A proline set in a helix, its ring offering a small, rigid, nonpolar surface, was the most distinctive residue of this site. It belonged to a heavy-metal-associated domain-containing protein from Pelotomaculum, the target for a nanobody of 125 residues. All structures and effects described here came from computational predictions assessed at the binding interface, and none was measured.

Target sequence: MDYLMHFKVEGLHDTDKVAMIKKELHTLQGVKDVQITGVDRVSITYDSTKVIPSQLTYLMRKLGVKTHSG

Starting nanobody: QVQLVESGGGLVQTGGSLRLSCAASGRTSSIPSEGWFRQAPGKEREFVSSIEFSEDIEFYANSVKGRFTISRDNAKNTVYLQMNSLKAEDTAVYYCAAQRYDIYGHPLDEGADYWGQGTQVTVSS

A model of the two together, with the target as the first chain:
């Protein structure tokens, strides 16, 4: 079952940061797509039978990515 | 104890919009996430959308992505579901749900601790 998850993230103008985010998220089996969908938004499509959102949020924090509360 | 009250349901034409509200009351300070499920006649209840409060992470079932938006007014203890581009298949009773404990990145499931009474959404052509 595929779900869509939106993160609010700062610094997405930095192409090296975007490349790192996409690379690291795709290391998780079950991540199907990672797109920059706004100036401060990353959208992840994932298979919920293979990966859970806490793995995704942990990885984003490990990369030093700030998230917005909205 | 937490109580959830839905509102905003109704009859709308295909392509139309509705906004559902879920007002929470009671001991709400420990609720880490709230969301929406729906059930059409003769079908199993299915996840629609949820929001995790610590980082405002939004989750959507694939069937509603791009059409529905979940949001929160923290001051009012209210979560909203903005439903756009409605289709006949969106016809269902929509339930607000919440858990007492952080589910850490999984959309709310049938294990939610609190449920509203439901609000009917009917999409007609």
């Amino acid at each position: 079952m595929d779900y869509l998850m939106h993160f609010k993230v700062e610094g997405l103008h930095d192409t090296d940061k975007v490349a790192m985010i996409k690379k690291e998220l795709h290391t998780l089996q079950g991540v199907k797509d990672v797109q920059i969908t706004g100036v401060d938004r990353v959208s992840i499509t994932y298979d919920s039978t293979k990966v859970i959102p806490s793995q995704l949020t942990y990885l984003m924090r490990k990369l030093g990515v700030k998230t917005h509360s909205g | 104890q937490v109580q959830l009250v839905e509102s905003g349901g109704g009859l709308v034409q295909t392509g139309g919009s509705l906004r559902l509200s879920c007002a929470a009351s009671g001991r709400t300070s420990s609720i880490p996430s709230e969301g929406w499920f729906r059930q059409a006649p003769g079908k199993e209840r299915e996840f629609v959308s949820s929001i995790e409060f610590s980082e405002d992470i939004e989750f959507y079932a694939n069937s509603v992505k791009g059409r529905f938006t979940i949001s929160r007014d923290n001051a009012k203890n209210t979560v909203y579901l903005q439903m756009n581009s409605l289709k006949a298949e969106d016809t269902a009773v929509y339930y607000c749900a919440a858990q007492r404990y952080d589910i850490y990145g999984h959309p709310l499931d049938e294990g939610a601790d609190y449920w509203g009474q439901g609000t009917q959404v009917t999409v007609s052509s």

Residues are numbered sequentially along each chain, not by an antibody scheme. Each trial made one or more swaps in the parent, meaning the best design so far. The first parent was the starting nanobody, which could not be placed on the target with confidence.

## Trial 1: D56Q

The D56Q variant's predicted affinity for the target decreased. The swap replaced the negative charge of the binder's Asp56, in CDR2, with a longer, neutral amide. Neither design had a dependable binding geometry, so contacts could not explain the drop, and the parent stayed.

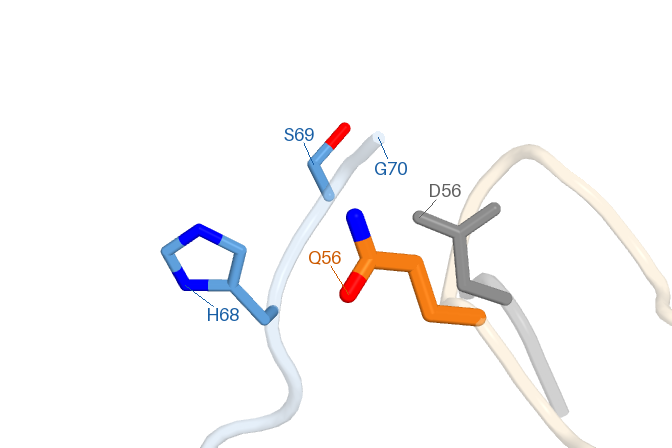
D56Q near the target's His68, Ser69 and Gly70, with the old side chain gray, the new one orange and target residues blue. Here and below, any dashes link polar atoms that lie close in one sampled model; the text follows the consensus of the predictions, so the two can differ.

## Trial 2: E34I

With E34I in the binder, the complex was predicted to be less stable. This CDR1 swap traded an acid for a branched hydrocarbon. The nanobody's placement remained uncertain, leaving no structural explanation, and Glu34 was kept.

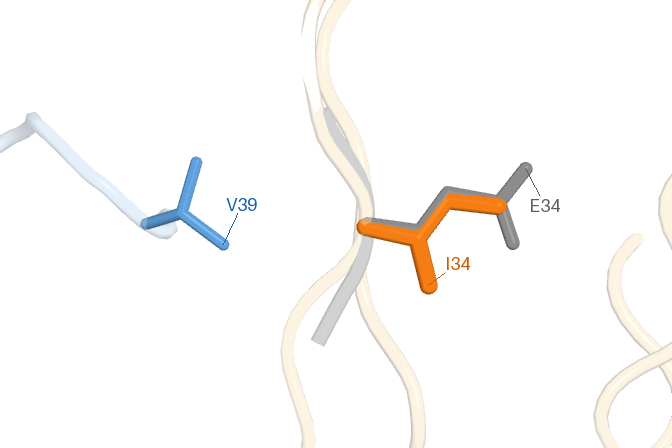
E34I near the target's Val39, with the old binder laid onto the new pose.

## Trial 3: S29D+I103Y+H106P

The modelled interface after S29D+I103Y+H106P was plausibly far more stable. The nanobody now took up a well-defined position. Its Asp29 in CDR1 and Tyr103 in CDR3 made no lasting contact, while Pro106 in CDR3 brushed the target's Tyr3, Ser48 and Pro53.

Proline restricts the backbone and may have helped shape the loop, but no variant separated these swaps, so the credit was shared. All three were carried into the new parent.

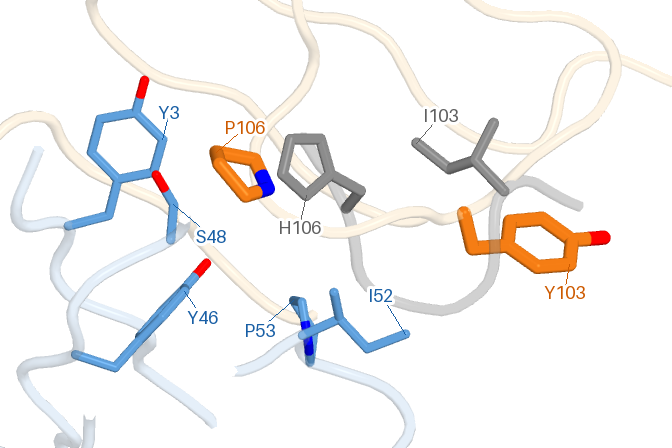
H106P+I103Y with the target's Tyr3, Tyr46, Ser48, Ile52 and Pro53.

## Trial 4: E55D+D56S+F59Y

For E55D+D56S+F59Y, predicted binding was much lower. All three positions lay in CDR2. In the parent, the binder's Glu55 formed a salt bridge with the target's Arg61 and a hydrogen bond to Thr67. Binder Asp56 hydrogen-bonded to the backbone of target Gly70, and binder Phe59 rested against target Met5 and Pro53.

The variant could not be placed reliably and was discarded. Though conservative, the swaps shortened one acid, removed another and brought a hydroxyl to a nonpolar contact, any of which might have mattered.

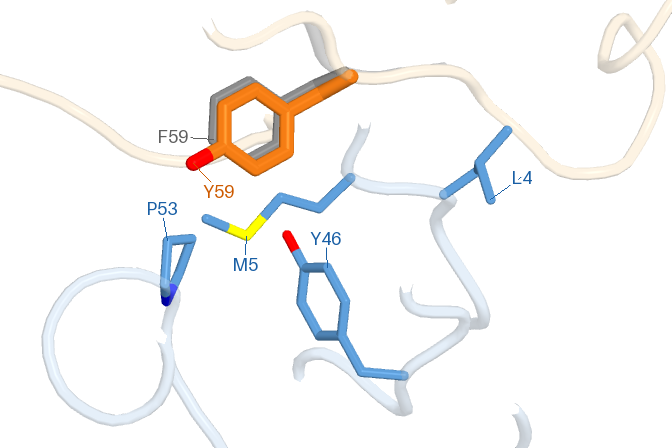
F59Y with the target's Leu4, Met5, Tyr46 and Pro53, the variant laid onto the parent's pose.

## Trial 5: E55H+I57Y+E58R

The E55H+I57Y+E58R variant's computed affinity fell sharply. In the parent's CDR2, Ile57 nestled against the target's Met5 and Phe7, while Glu58 lay along target His6, the two joined by a hydrogen bond between their backbones.

The variant had no trustworthy binding geometry. Losing the acid at 55, enlarging 57 and reversing the charge at 58 were all possible causes. The parent was retained.

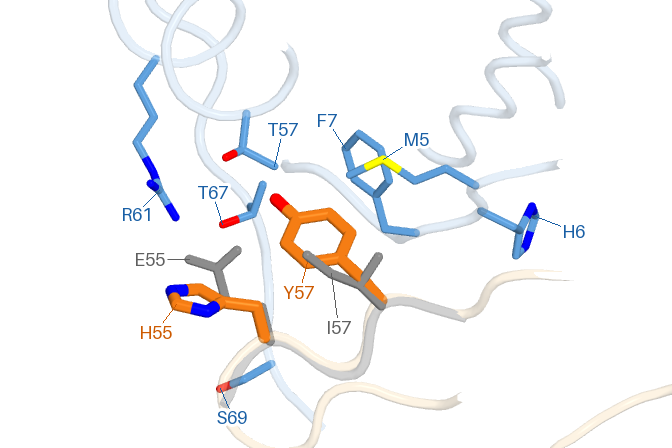
I57Y+E55H with the target's Met5, Phe7, Arg61 and Thr67, the variant laid onto the parent's pose.

## Trial 6: E55L

Once the binder acquired E55L, the complex was predicted to be far less stable. Leucine could neither pair with the target's Arg61 nor hydrogen-bond to Thr67, and the defined pose was lost. This single swap suggested that the polar tip of the binder's Glu55 mattered and that nonpolar bulk could not replace it. Glu55 stayed.

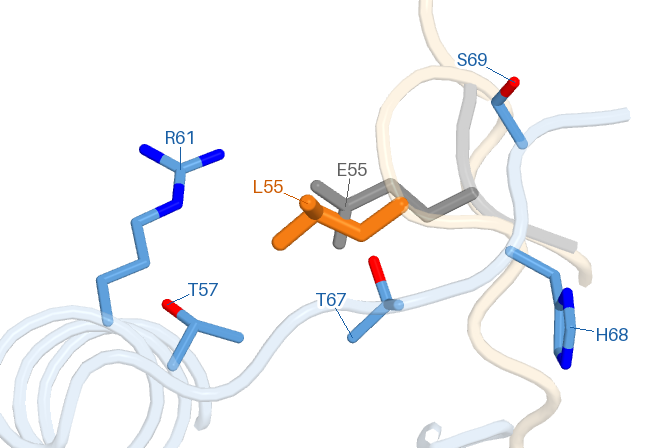
E55L near the target's Thr57, Arg61, Thr67, His68 and Ser69.

## Trial 7: E55D+R100V+G111A

The predicted interface after E55D+R100V+G111A was plausibly much less stable. The binder's Arg100 and Gly111, both in CDR3, had made no persistent contact, whereas Glu55 had reached the target's Arg61 and Thr67.

The variant's position became uncertain, and it was dropped. Aspartate keeps the charge but is one carbon shorter, so it may have fallen short of those partners. The other swaps could also have disturbed CDR3.

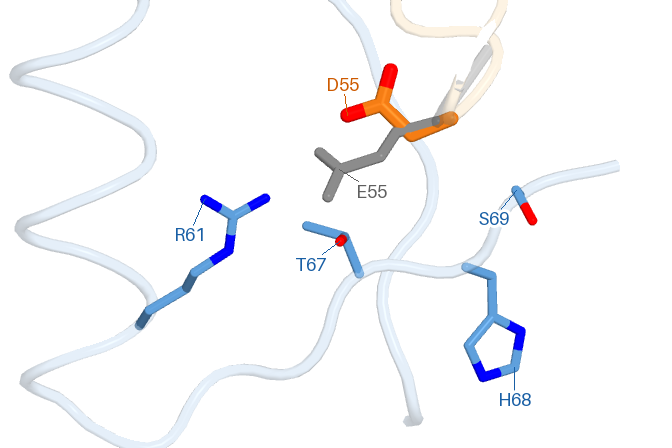
E55D with the target's Arg61, Thr67, His68 and Ser69, the variant laid onto the parent's pose.

## Trial 8: I57V+E58L

For I57V+E58L, modelled binding was far lower. No reliable complex emerged, and the parent stood. Valine at binder position 57 offered less surface to the target's Met5 and Phe7, while leucine at 58 put a hydrocarbon where an acid had lain against target His6. Leucine could in principle keep the backbone hydrogen bond, but the share of each swap in the loss was unresolved.

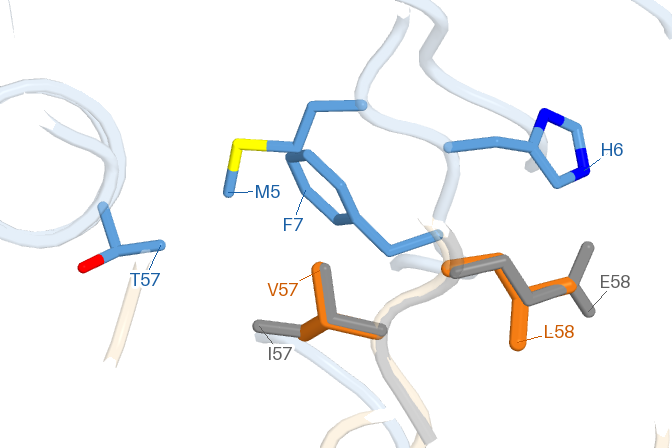
I57V+E58L with the target's Met5, His6, Phe7 and Thr57, the variant laid onto the parent's pose.

## Trial 9: D56G

The D56G variant's predicted affinity decreased greatly. The nanobody still had a defined position, but the hydrogen bond from its Asp56 to the backbone of target Gly70 was gone, and Gly56 only grazed target His6. Losing that bond, perhaps along with added flexibility in CDR2, was a likely cause. Asp56 was kept.

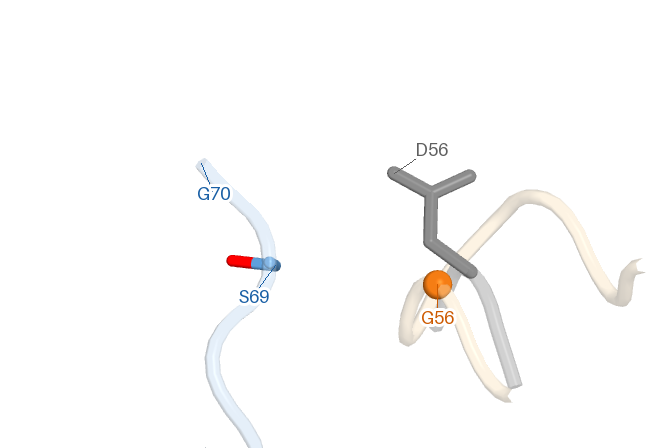
D56G beside the target's Ser69 and Gly70.

## Trial 10: D109E+G111A

With D109E+G111A added, the complex was expected to be less stable. Each swap added one carbon to a CDR3 residue, and neither position engaged the target consistently before or after. Contacts did not explain the decline, though a change in loop shape was possible. Both swaps were dropped.

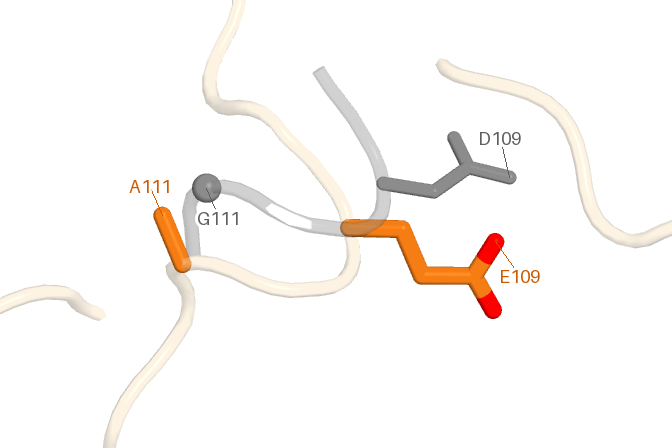
D109E+G111A, with no target residue close enough to be drawn.

## Trial 11: S54R+P106A

The computed interface after S54R+P106A was plausibly far less stable. The binder's Ser54, in CDR2, had just skimmed target Ser69, and its Pro106 had lightly met target Tyr3, Ser48 and Pro53.

The variant found no convincing pose and was set aside. A long, positive side chain may have suited position 54 poorly, or alanine may have loosened the CDR3 backbone that proline had constrained.

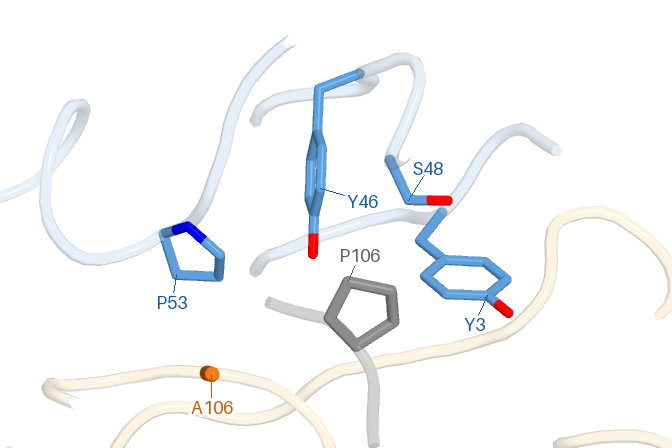
P106A with the target's Tyr3, Tyr46, Ser48 and Pro53, the variant laid onto the parent's pose.

## Trial 12: S54L+Y104H

For S54L+Y104H, predicted binding was about steady. The binder's Leu54 glanced off target Ser69, as serine had, and also off Gly70. In CDR3, His104 lost the faint contact that Tyr104 had made with target Pro53. Exchanging marginal contacts apparently mattered little, although opposing effects could have cancelled. The parent was unchanged.

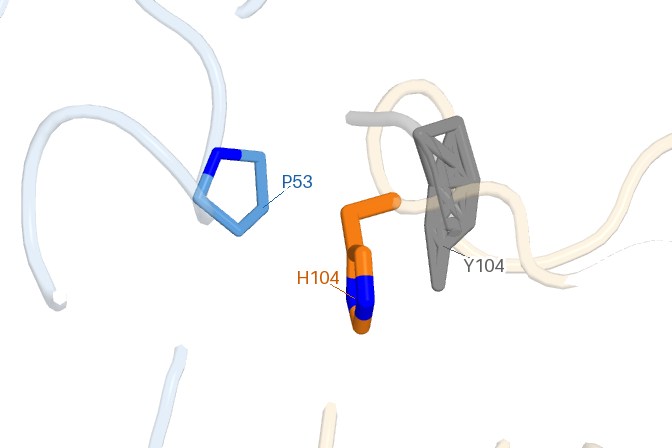
Y104H near the target's Pro53.

## Trial 13: S54T+I57F+G105S

The S54T+I57F+G105S variant's modelled affinity dropped steeply. The binder's Ser54 had made only slight contact with target Ser69, as had Gly105, in CDR3, with target Ile52 and Pro53. Binder Ile57 had fitted against target Met5 and Phe7.

The variant's placement was unreliable, and it went no further. A rigid ring at 57 may have fitted badly, but branching at 54 or a side chain at 105 could also have contributed.

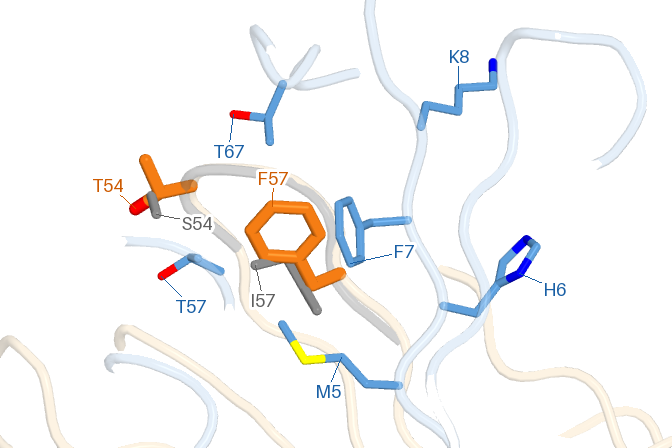
I57F+S54T with the target's Met5, His6, Phe7 and Thr67, the variant laid onto the parent's pose.

## Trial 14: Y104L

When the binder took on Y104L, the complex was predicted to be more stable. Tyrosine at this CDR3 position had hardly reached the target's Pro53, whereas leucine settled against it. A compact aliphatic side chain probably matched the proline's nonpolar ring better than tyrosine or histidine had.

This variant became the parent. In its model, binder Glu55 still hydrogen-bonded to target Thr67, but the salt bridge to Arg61 no longer appeared.

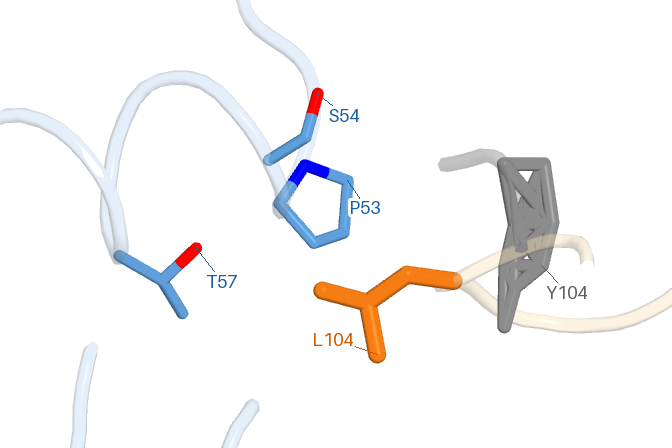
Y104L with the target's Pro53, Ser54 and Thr57.

## Trial 15: E55R+E58T+G105T

The modelled interface after E55R+E58T+G105T was plausibly much less stable. The pose shifted, and the binder's Arg55 lacked the hydrogen bond to target Thr67, merely brushing Thr67, His68 and Gly70. Binder Thr58 kept the backbone bond to target His6 but lost glutamate's close packing there. Binder Thr105, like glycine, touched target Pro53 only faintly.

A positive charge near the target's Arg61 may have been unfavorable, though this trial did not isolate it. The parent stayed.

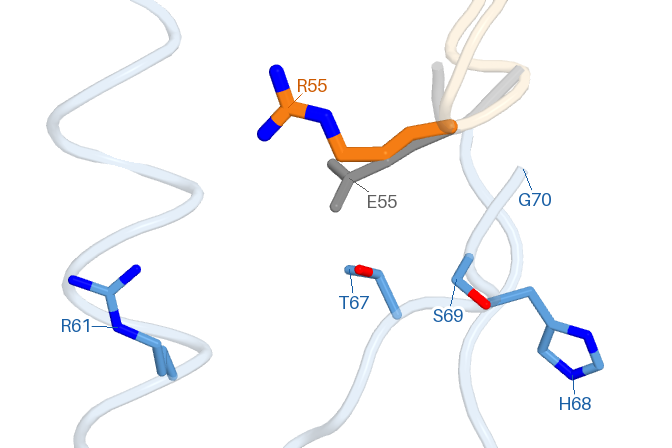
E55R with the target's Arg61, Thr67, His68, Ser69 and Gly70.

## Trial 16: P107L+L108P

For P107L+L108P, computed binding was higher. The swaps moved a proline one step along CDR3, and neither position made a lasting contact in either design, so contacts offered no explanation. The relocated proline might have steadied the loop carrying the binder's Leu104 and Pro106. The pair was carried forward as the new parent.

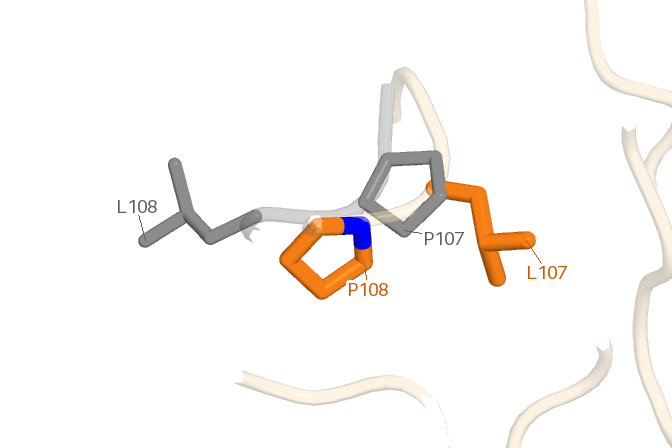
P107L+L108P, with no target residue near enough to be drawn.

## Trial 17: I57W

The I57W variant's predicted affinity was greatly reduced. The binder's Ile57 had sat against the target's Met5 and Phe7, and with tryptophan the nanobody could no longer be positioned confidently. The large ring probably did not fit. Variants carrying tyrosine, phenylalanine or the smaller valine had also fared badly, albeit alongside other swaps, suggesting that shape mattered as well as hydrophobicity. Ile57 remained.

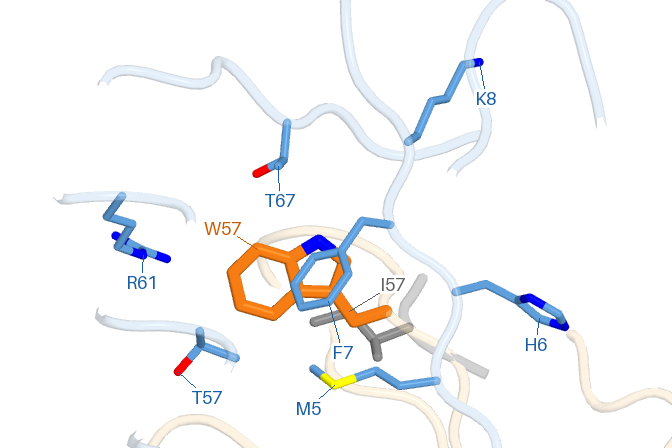
I57W among the target's Met5, His6, Phe7, Thr57, Arg61 and Thr67.

## Trial 18: S54P+L104S+G105S

Given S54P+L104S+G105S, the complex was expected to be far less stable. Serine at 104 removed the binder's hydrocarbon contact with target Pro53, while serine at 105 replaced a glycine that had skimmed the same residue. Proline at 54, a position with only a slight contact to target Ser69, may have strained CDR2. The variant had no dependable pose, the causes could not be separated, and the parent was kept.

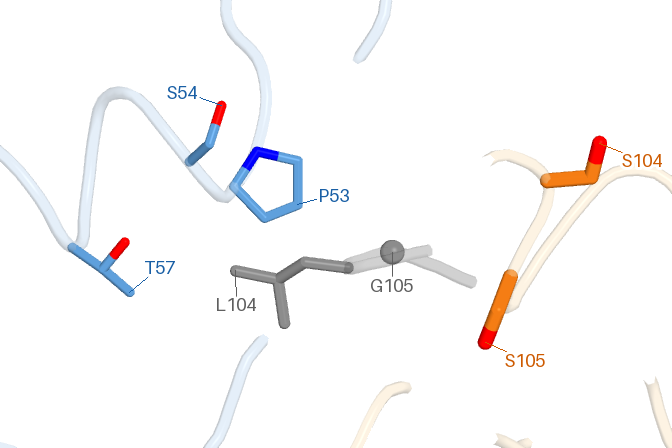
L104S+G105S with the target's Pro53, Ser54 and Thr57, the variant laid onto the parent's pose.

## Trial 19: S54K+F59S

The predicted interface after S54K+F59S was plausibly much less stable. Serine stripped away the ring with which the binder's Phe59 had covered target Met5 and Pro53, and lysine brought a positive charge to binder position 54, near target Ser69. The pose became uncertain. The lost ring seemed the likelier cause, but neither swap was tested alone, and both were discarded.

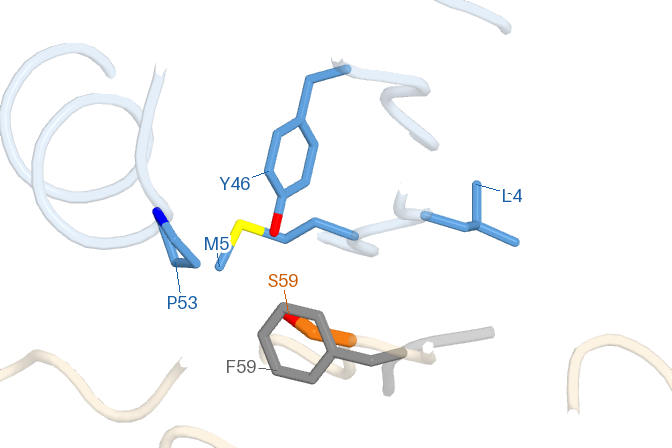
F59S near the target's Leu4, Met5, Tyr46 and Pro53.

## The resulting design

The best design overall came from trial 16 and carried S29D+I103Y+Y104L+H106P+P107L+L108P. It was predicted to bind far better than the starting nanobody, with a confidently modelled interface.

Final nanobody: QVQLVESGGGLVQTGGSLRLSCAASGRTDSIPSEGWFRQAPGKEREFVSSIEFSEDIEFYANSVKGRFTISRDNAKNTVYLQMNSLKAEDTAVYYCAAQRYDYLGPLPDEGADYWGQGTQVTVSS

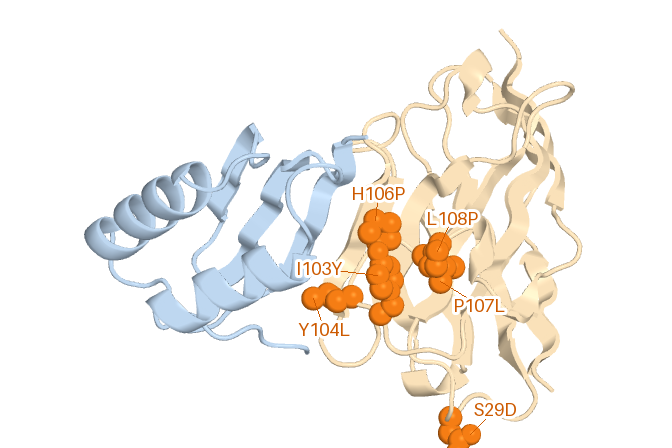
The whole final complex, with the target pale blue, the binder pale orange and side chains that differ from the start as orange spheres.

## What the predictions favored

The predictions favored a binder that ran along the target's first strand, with backbone hydrogen bonds from binder Glu58 to target His6 and from binder Tyr60 to target Leu4. Framework residues, never varied here, extended the interface: Phe47 met target Tyr3, Asn62 met target Asp2, and Lys65 lay against target Leu4 and hydrogen-bonded to Thr45.

Nonpolar side chains of the appropriate shape suited the neighboring surface. These were isoleucine at binder position 57 for target Met5 and Phe7, phenylalanine at 59 for Met5 and Pro53, leucine at 104 for Pro53, and proline at 106 for Tyr3. At the polar edge, the models preferred glutamate at 55, hydrogen-bonded to target Thr67, and aspartate at 56, which ended up against target Ser69.

The clearest things to avoid, each shown by a single swap, were leucine at 55, glycine at 56 and tryptophan at 57. Other replacements at 55 through 59, and at Gly105, also fared poorly, though mostly in combinations. Overall, the predictions favored leaving CDR2 intact and refining CDR3, both where it met the target's Pro53 and where it may only have shaped the loop.